# Reading the interface of a minibinder against a DUF402 protein

The target was a DUF402 domain-containing protein from Actinomycetes, and the sequence used may represent just one domain of it. Its binding site consisted mostly of loops, with a small contribution from strands.

Target sequence: MPNPELACTPDWRRTGNSYFPVAAMVDGQWWVLRINCFPDHALWTLFVNGEPRFDIDDTPPSWGKPSDPSAPLLDQQAAWEALGPVRDLVAYGSEVGDPCDNPFCCG

Starting minibinder, 85 residues: DAEAERLYRRFTARVERIVRFLNRIDPDRSGLRAEFRRLSPNEVRVRVIDVATGEVLAEFTVPIRGDNVDMKEVELRILEAYDRQ

In silico complex, binder last:
Amino acid sequence: MPNPELACTPDWRRTGNSYFPVAAMVDGQWWVLRINCFPDHALWTLFVNGEPRFDIDDTPPSWGKPSDPSAPLLDQQAAWEALGPVRDLVAYGSEVGDPCDNPFCCG
Amino acid sequence: DAEAERLYRRFTARVERIVRFLNRIDPDRSGLRAEFRRLSPNEVRVRVIDVATGEVLAEFTVPIRGDNVDMKEVELRILEAYDRQ
Repeated sequence: MPNPELACTPDWRRTGNSYFPVAAMVDGQWWVLRINCFPDHALWTLFVNGEPRFDIDDTPPSWGKPSDPSAPLLDQQAAWEALGPVRDLVAYGSEVGDPCDNPFCCG
Repeated sequence: DAEAERLYRRFTARVERIVRFLNRIDPDRSGLRAEFRRLSPNEVRVRVIDVATGEVLAEFTVPIRGDNVDMKEVELRILEAYDRQ
């Protein structure tokens, strides 16, 4: 089954970071969603413990609504732990050594 | 000022592309629309509105000075409105 994460039910929590706004602890590993420069790129990229898994626009129903602003905020230490592995992966493509260098999305 | 007008039009067009994209990926939601109010040559207020109810789901102000628009913050605010539906 490709992308088995799509069948899971992560408990998404807010991180306070605009680039990686949500994370979930699943089976001892941090899942992190990066918001990409959409619609020029896919809306999200999923990372599991810092490893890129796949890009996705329309998240499955099992994930609920990851960007729901009423979701709980991770405490500072948990957010630090979740985001550590992805801290240098802000730009789309950085995970494969080809970071997008588009400095501006207007226009 | 022609430069300020060009940047304003480019910014509002970008936000409308974002909104149209979100409306397409989940047609079961009630839909979003954006409204803009220019506060100054270099500053715009954005409202993201639920099409079905008329509720203002998000409201924020964005400086639009050349290449220094924080589009990540704009995208996140619109996504949050999307997920309030």

All structures and binding effects described here are computed estimates that would need to be confirmed by experiment.

The site had a hydrophobic patch formed by target I35, F38, P39, L43 and W44. It also included the target's acidic D40, D57 and D58 and a largely polar loop from K65 to P69. The binder met this surface with two helices. Each candidate carried one mutation and was compared with the parent, meaning the best design up to that point.

## The end of helix 2 and the binder's loops

The first candidate changed D to N at position 83, near the end of helix 2. D83 had rested against target K65 and S67, making hydrogen bonds to both the side chain and the backbone of S67. Predicted affinity decreased relative to the parent. N83 kept the K65 contact and the side-chain bond but lost the backbone bond. The two residues are almost the same size, so the loop probably favored aspartate's charged pair of acceptor oxygens over a neutral amide.

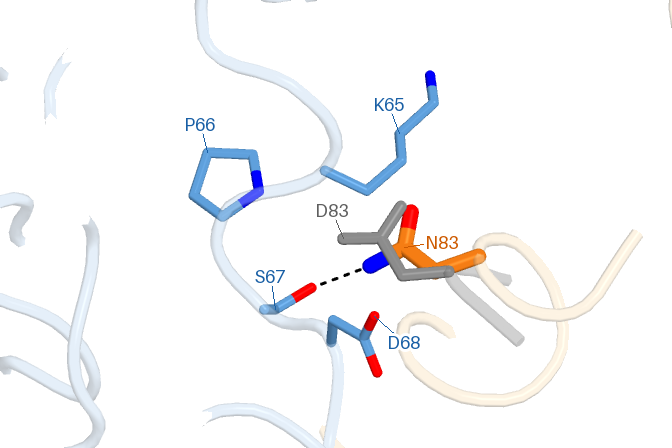
D to N at binder position 83, with the old side chain in gray, the new one in orange, and target K65, P66, S67 and D68 in blue. These views use one predicted model apiece and draw its polar contacts as dashes; the discussion ignores those that don't recur across predictions.

Next came R to N at position 29, in a binder loop where the arginine had sat near another positive charge, target K65. The prediction was a worse binder. N29 only grazed K65, while elsewhere binder M71 and E75 gained contacts and binder K72 lost touch with target S18. Removing a repulsion would ordinarily be expected to help, and these contacts did not explain the result.

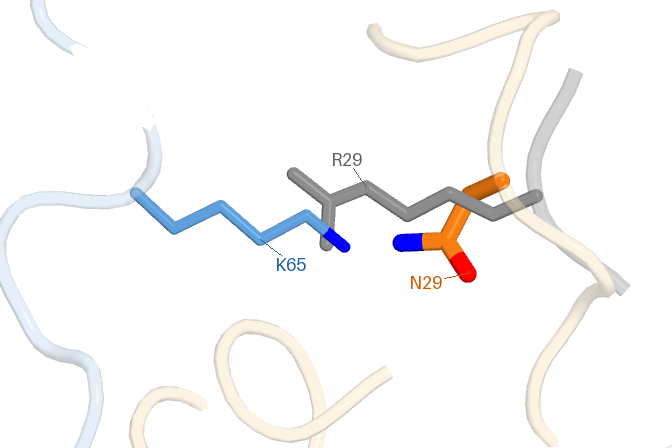
R to N at binder position 29, shown with target K65.

In another binder loop, D to M at position 67 replaced a residue that had only brushed target F104. Set against the parent, this candidate was indistinguishable in computed binding. M67 did settle against F104, but a hydrophobic contact made from a loop may have gained too little to offset the cost of ordering a flexible side chain. The mutation was not kept.

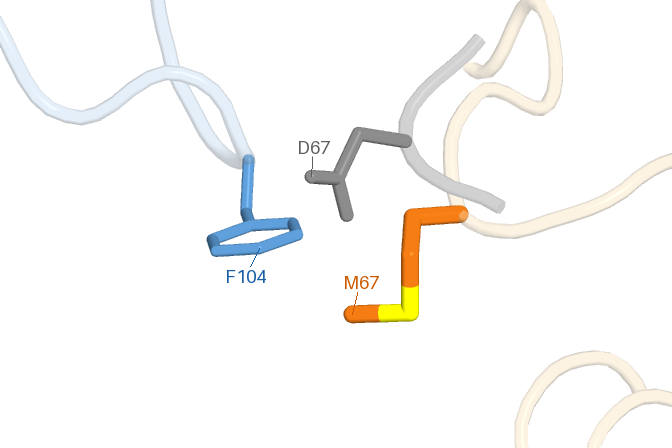
D to M at binder position 67, shown with target F104.

## Helix 1 and the end of helix 2

The mutation R to Y at position 14 fell in helix 1. R14 had formed a salt bridge with target D40 and hydrogen bonds to the backbone of target F38 and C105. Modelled binding after the change was weaker. Y14 kept the F38 bond and lay against target P39, F104 and C105, but the salt bridge and the C105 bond were gone. The added packing apparently did not make up for those polar interactions.

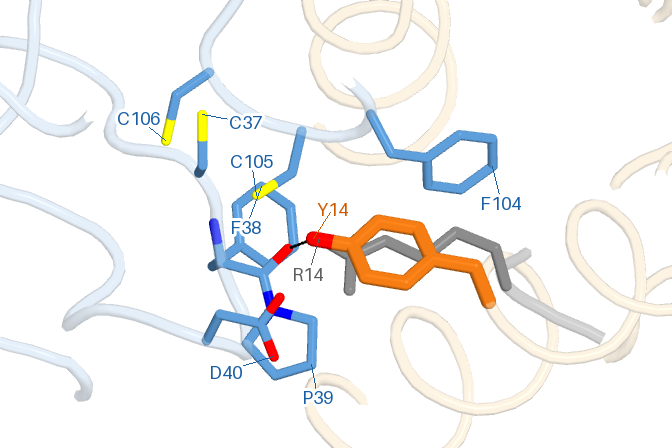
R to Y at binder position 14, with target residues including F38, P39, D40, F104 and C105.

Farther along helix 1, I to L at position 25 altered a residue that had scarcely reached target L43, D57 and D58. The binder's predicted hold on the target became tighter, and this candidate became the parent. L25 packed against target D57 and D58. Leucine has the same atoms as isoleucine but branches farther from the backbone, which probably put its bulk closer to the target. It also tends to suit a helix better.

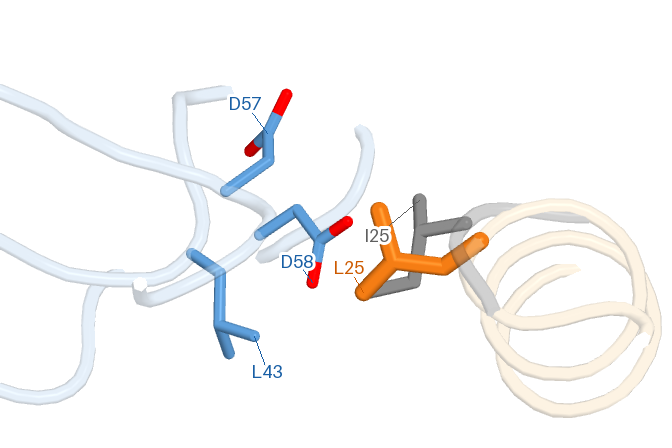
I to L at binder position 25, shown with target L43, D57 and D58.

With L25 in place, D to Q at position 83 replaced the aspartate that bonded to target S67 and leaned on target K65. This candidate was predicted to bind far worse. Q83 still touched S67, and its backbone bonded to K65, but both hydrogen bonds to S67 disappeared. Binder K72 also lost contacts with target S18, I35 and N36. The longer, neutral side chain may have disturbed the seating of helix 2 well beyond its own position.

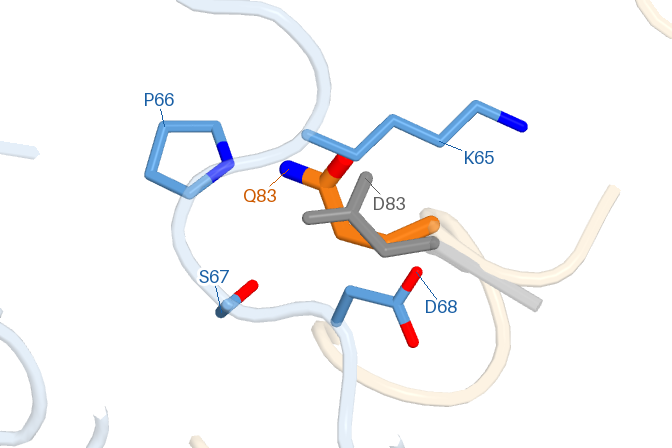
D to Q at binder position 83, shown with target K65, P66, S67 and D68.

Another candidate changed L to E at position 25, where leucine had rested on target D57 and D58. Computed affinity fell sharply relative to the parent. E25 made no lasting contact with the target, and binder L76 came away from target I35. The two aspartates probably repelled the new carboxylate. An acidic surface can accept a nonpolar neighbor while rejecting a negative one of similar size.

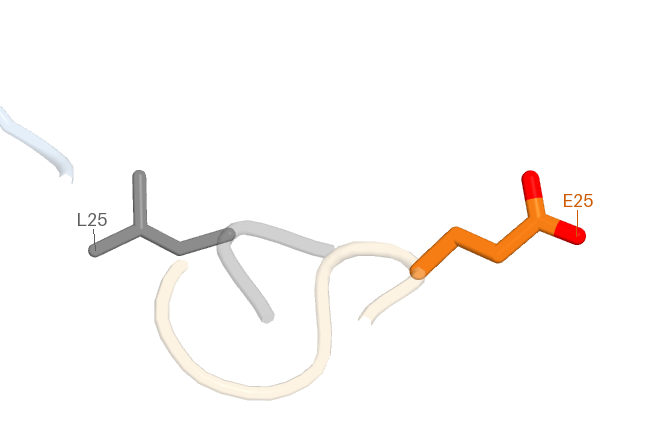
L to E at binder position 25, with the old binder overlaid on the new pose.

## Around target F38 and P39

In helix 1, F to Y at position 21 added a hydroxyl to a ring that had lain against target F38, P39 and D57. The result was a far worse binder in the prediction. Y21 kept those contacts and even formed a hydrogen bond to D57, but binder K72 lost contacts with target S18, I35 and N36. Accommodating the hydroxyl may have shifted the binder, or stripping water from it may have cost more than the new bond returned.

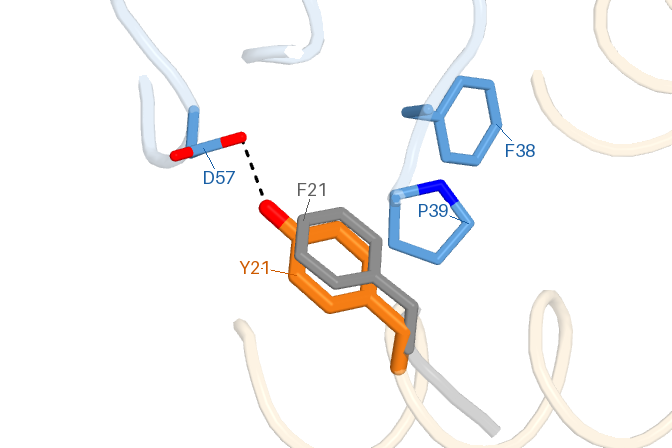
F to Y at binder position 21, shown with target F38, P39 and D57.

The mutation F to V at position 21 exchanged that same ring, which spanned target F38, P39 and D57, for a small branched group. Compared with the parent, its modelled binding was inferior. V21 touched F38 and P39 but no longer reached D57, and the contacts of binder K72 rearranged. Valine was probably too short to fill the space the ring had occupied.

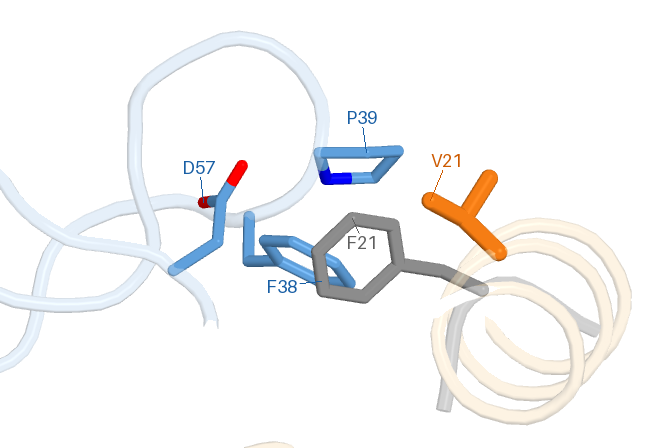
F to V at binder position 21, shown with target F38, P39 and D57.

On helix 2, E to R at position 75 reversed the charge of a residue that had leaned on target F38. Predicted binding after this mutation was stronger, and R75 was carried forward alongside L25. The arginine packed against target C37 and F38 and made a hydrogen bond to the F38 backbone. That bond, perhaps helped by a positive charge at a site with several acidic residues, seemed to outweigh the loss of binder K72's bond to target N36 and binder L76's contact with target I35.

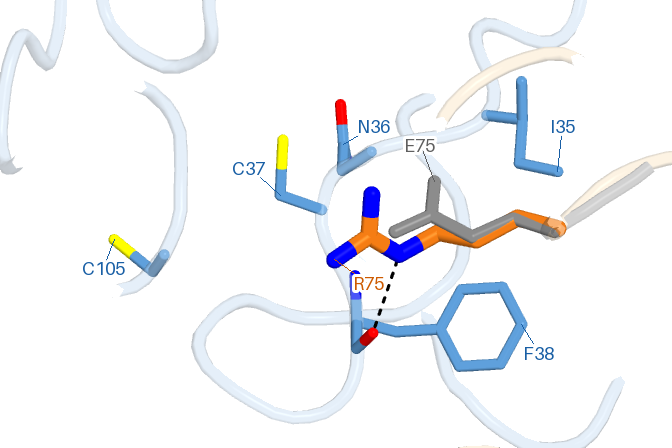
E to R at binder position 75, shown with target I35, N36, C37, F38 and C105.

Back on helix 1, R to Y at position 17 replaced an arginine that had touched target P39 and formed a salt bridge with target D40. The computed hold was neither tighter nor looser, so the parent stayed. Y17 preserved the P39 contact without the salt bridge. This suggested that the charge pair added little, as is common when water competes for the charges, or that the ring compensated for it.

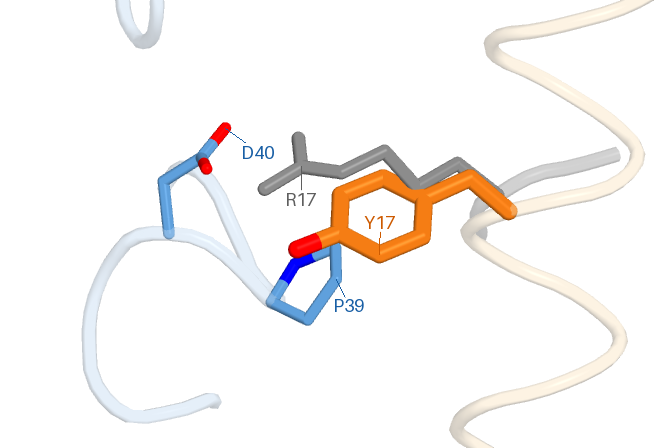
R to Y at binder position 17, shown with target P39 and D40.

## The target's S67 loop and hydrophobic patch

The mutation D to Y at position 83 put a large aromatic residue where aspartate had touched target K65 and bonded to target S67. The candidate was expected to bind worse than the parent. Y83 spread across target W44, K65, P66 and S67 and made hydrogen bonds to W44 and K65. However, it lost both bonds to S67, and binder Q85 lost its backbone bond to K65. Broader contact seemed a poor substitute for aspartate's particular geometry.

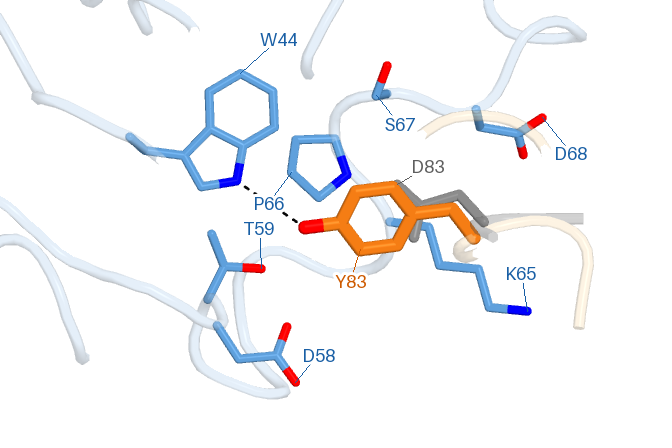
D to Y at binder position 83, with target residues including W44, K65, P66 and S67.

With D to V at position 83, the partner of target S67 became compact and nonpolar. Predicted affinity decreased relative to the parent. V83 sat against target K65, S67 and D68, but its side chain could form no hydrogen bonds, which was the likely cost. Binder Q85 again lost its bond to K65, and binder R17 slipped off target P39.

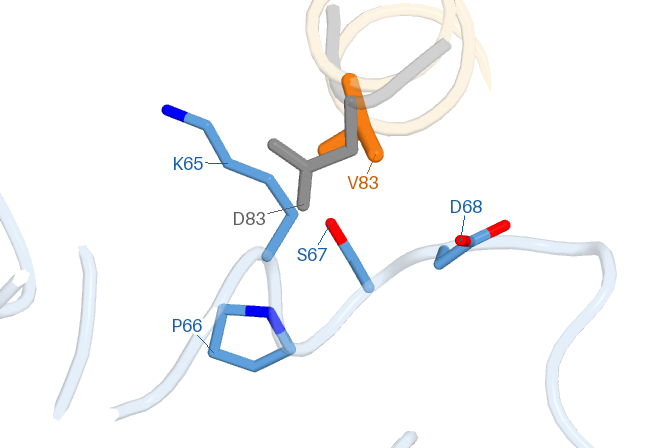
D to V at binder position 83, shown with target K65, P66, S67 and D68.

The next candidate changed R to L at position 75, where arginine had contacted target C37 and F38 and bonded to the F38 backbone. It was modelled as a worse binder. L75 found hydrophobic partners in target I35, F38 and L43 but could not supply the bond. On helix 1, binder I18 and F21 lost contact with target F38 and D57, respectively. The position appeared to favor a long hydrogen-bond donor, which neither leucine nor glutamate offered.

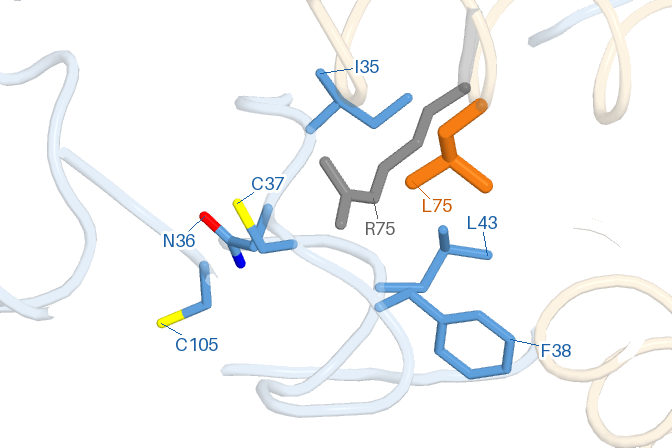
R to L at binder position 75, with target residues including I35, C37, F38 and L43.

The mutation D to E at position 83 kept the negative charge beside target K65 and S67 while lengthening the side chain by one carbon. Set against the parent, its predicted binding was inferior. E83 bonded to the S67 side chain but missed the S67 backbone, and binder Q85 lost its bond to K65. Charge alone therefore seemed insufficient. Every replacement for D83 had lost the bond to the S67 backbone, suggesting that it required both the charge and the short reach of aspartate.

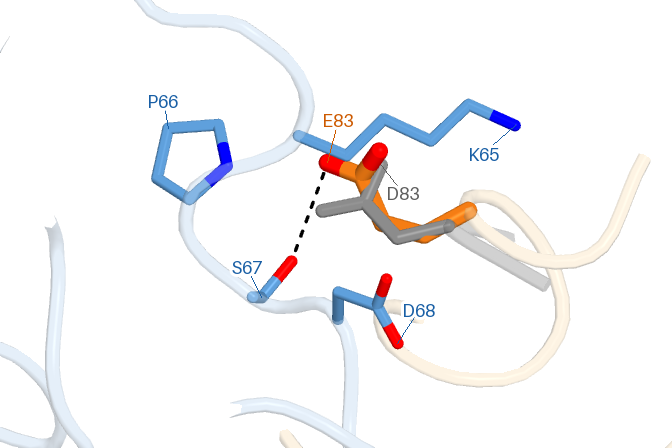
D to E at binder position 83, shown with target K65, P66, S67 and D68.

In helix 1, F to I at position 21 put an aliphatic side chain in place of the ring that contacted target F38, P39 and D57. Computed binding after the change was weaker. I21 touched target F38, L43 and D57 but not P39, and the binder adopted a different pose. Together with the valine and tyrosine results, this suggested that a flat, wholly nonpolar ring helped seat the binder.

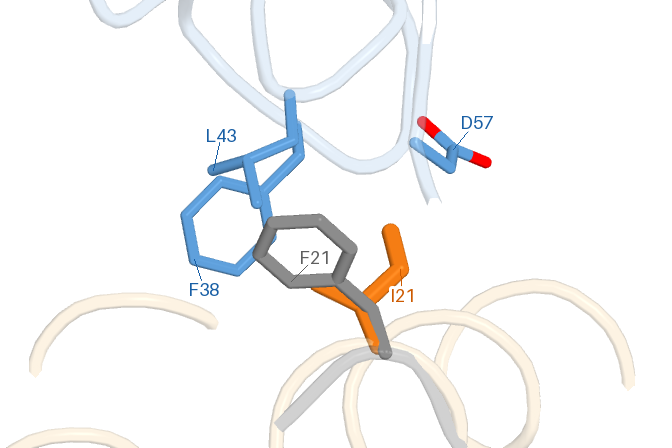
F to I at binder position 21, with the old binder overlaid on the new pose and target F38, L43 and D57 shown.

## The whole interface

The best design overall carried I to L at position 25 and E to R at position 75. It was predicted to bind far better than the starting design, and its interface was modelled with confidence.

Final sequence: DAEAERLYRRFTARVERIVRFLNRLDPDRSGLRAEFRRLSPNEVRVRVIDVATGEVLAEFTVPIRGDNVDMKEVRLRILEAYDRQ

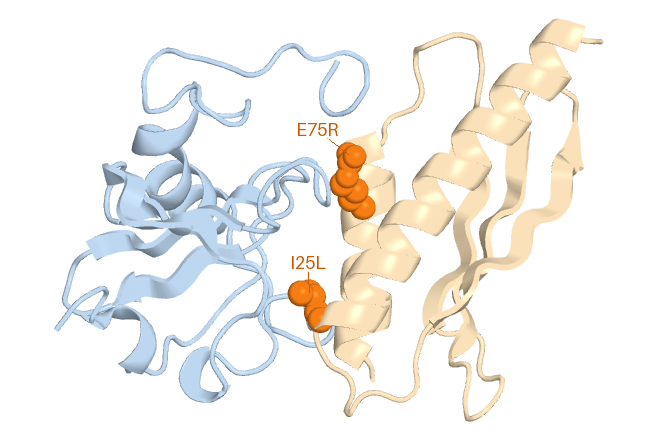
The whole final complex, with the target in pale blue, the binder in pale orange and the side chains that differ from the start as orange spheres.

Against this target, the predictions favored phenylalanine at binder position 21 to cover target F38 and P39, and leucine at 25 to lie against target D57 and D58. On helix 2 they favored arginine at 75 to bond with the target's F38 backbone, and aspartate at 83 to engage both the side chain and backbone of target S67. Binder I18, L22, K72, L76 and L79 supplied further packing, although none was varied.

Arginine was preferred to the single alternative tried at binder positions 14 and 29, though R14 was not among the final model's main contacts and the preference at 29 remained unexplained. Binder positions 17 and 67 tolerated tyrosine and methionine, respectively, without predicted gain. The changes to avoid were a negative charge at 25, a hydroxyl or a smaller branched side chain at 21, and any trade of the specific hydrogen bonds at 14, 75 or 83 for more nonpolar contact.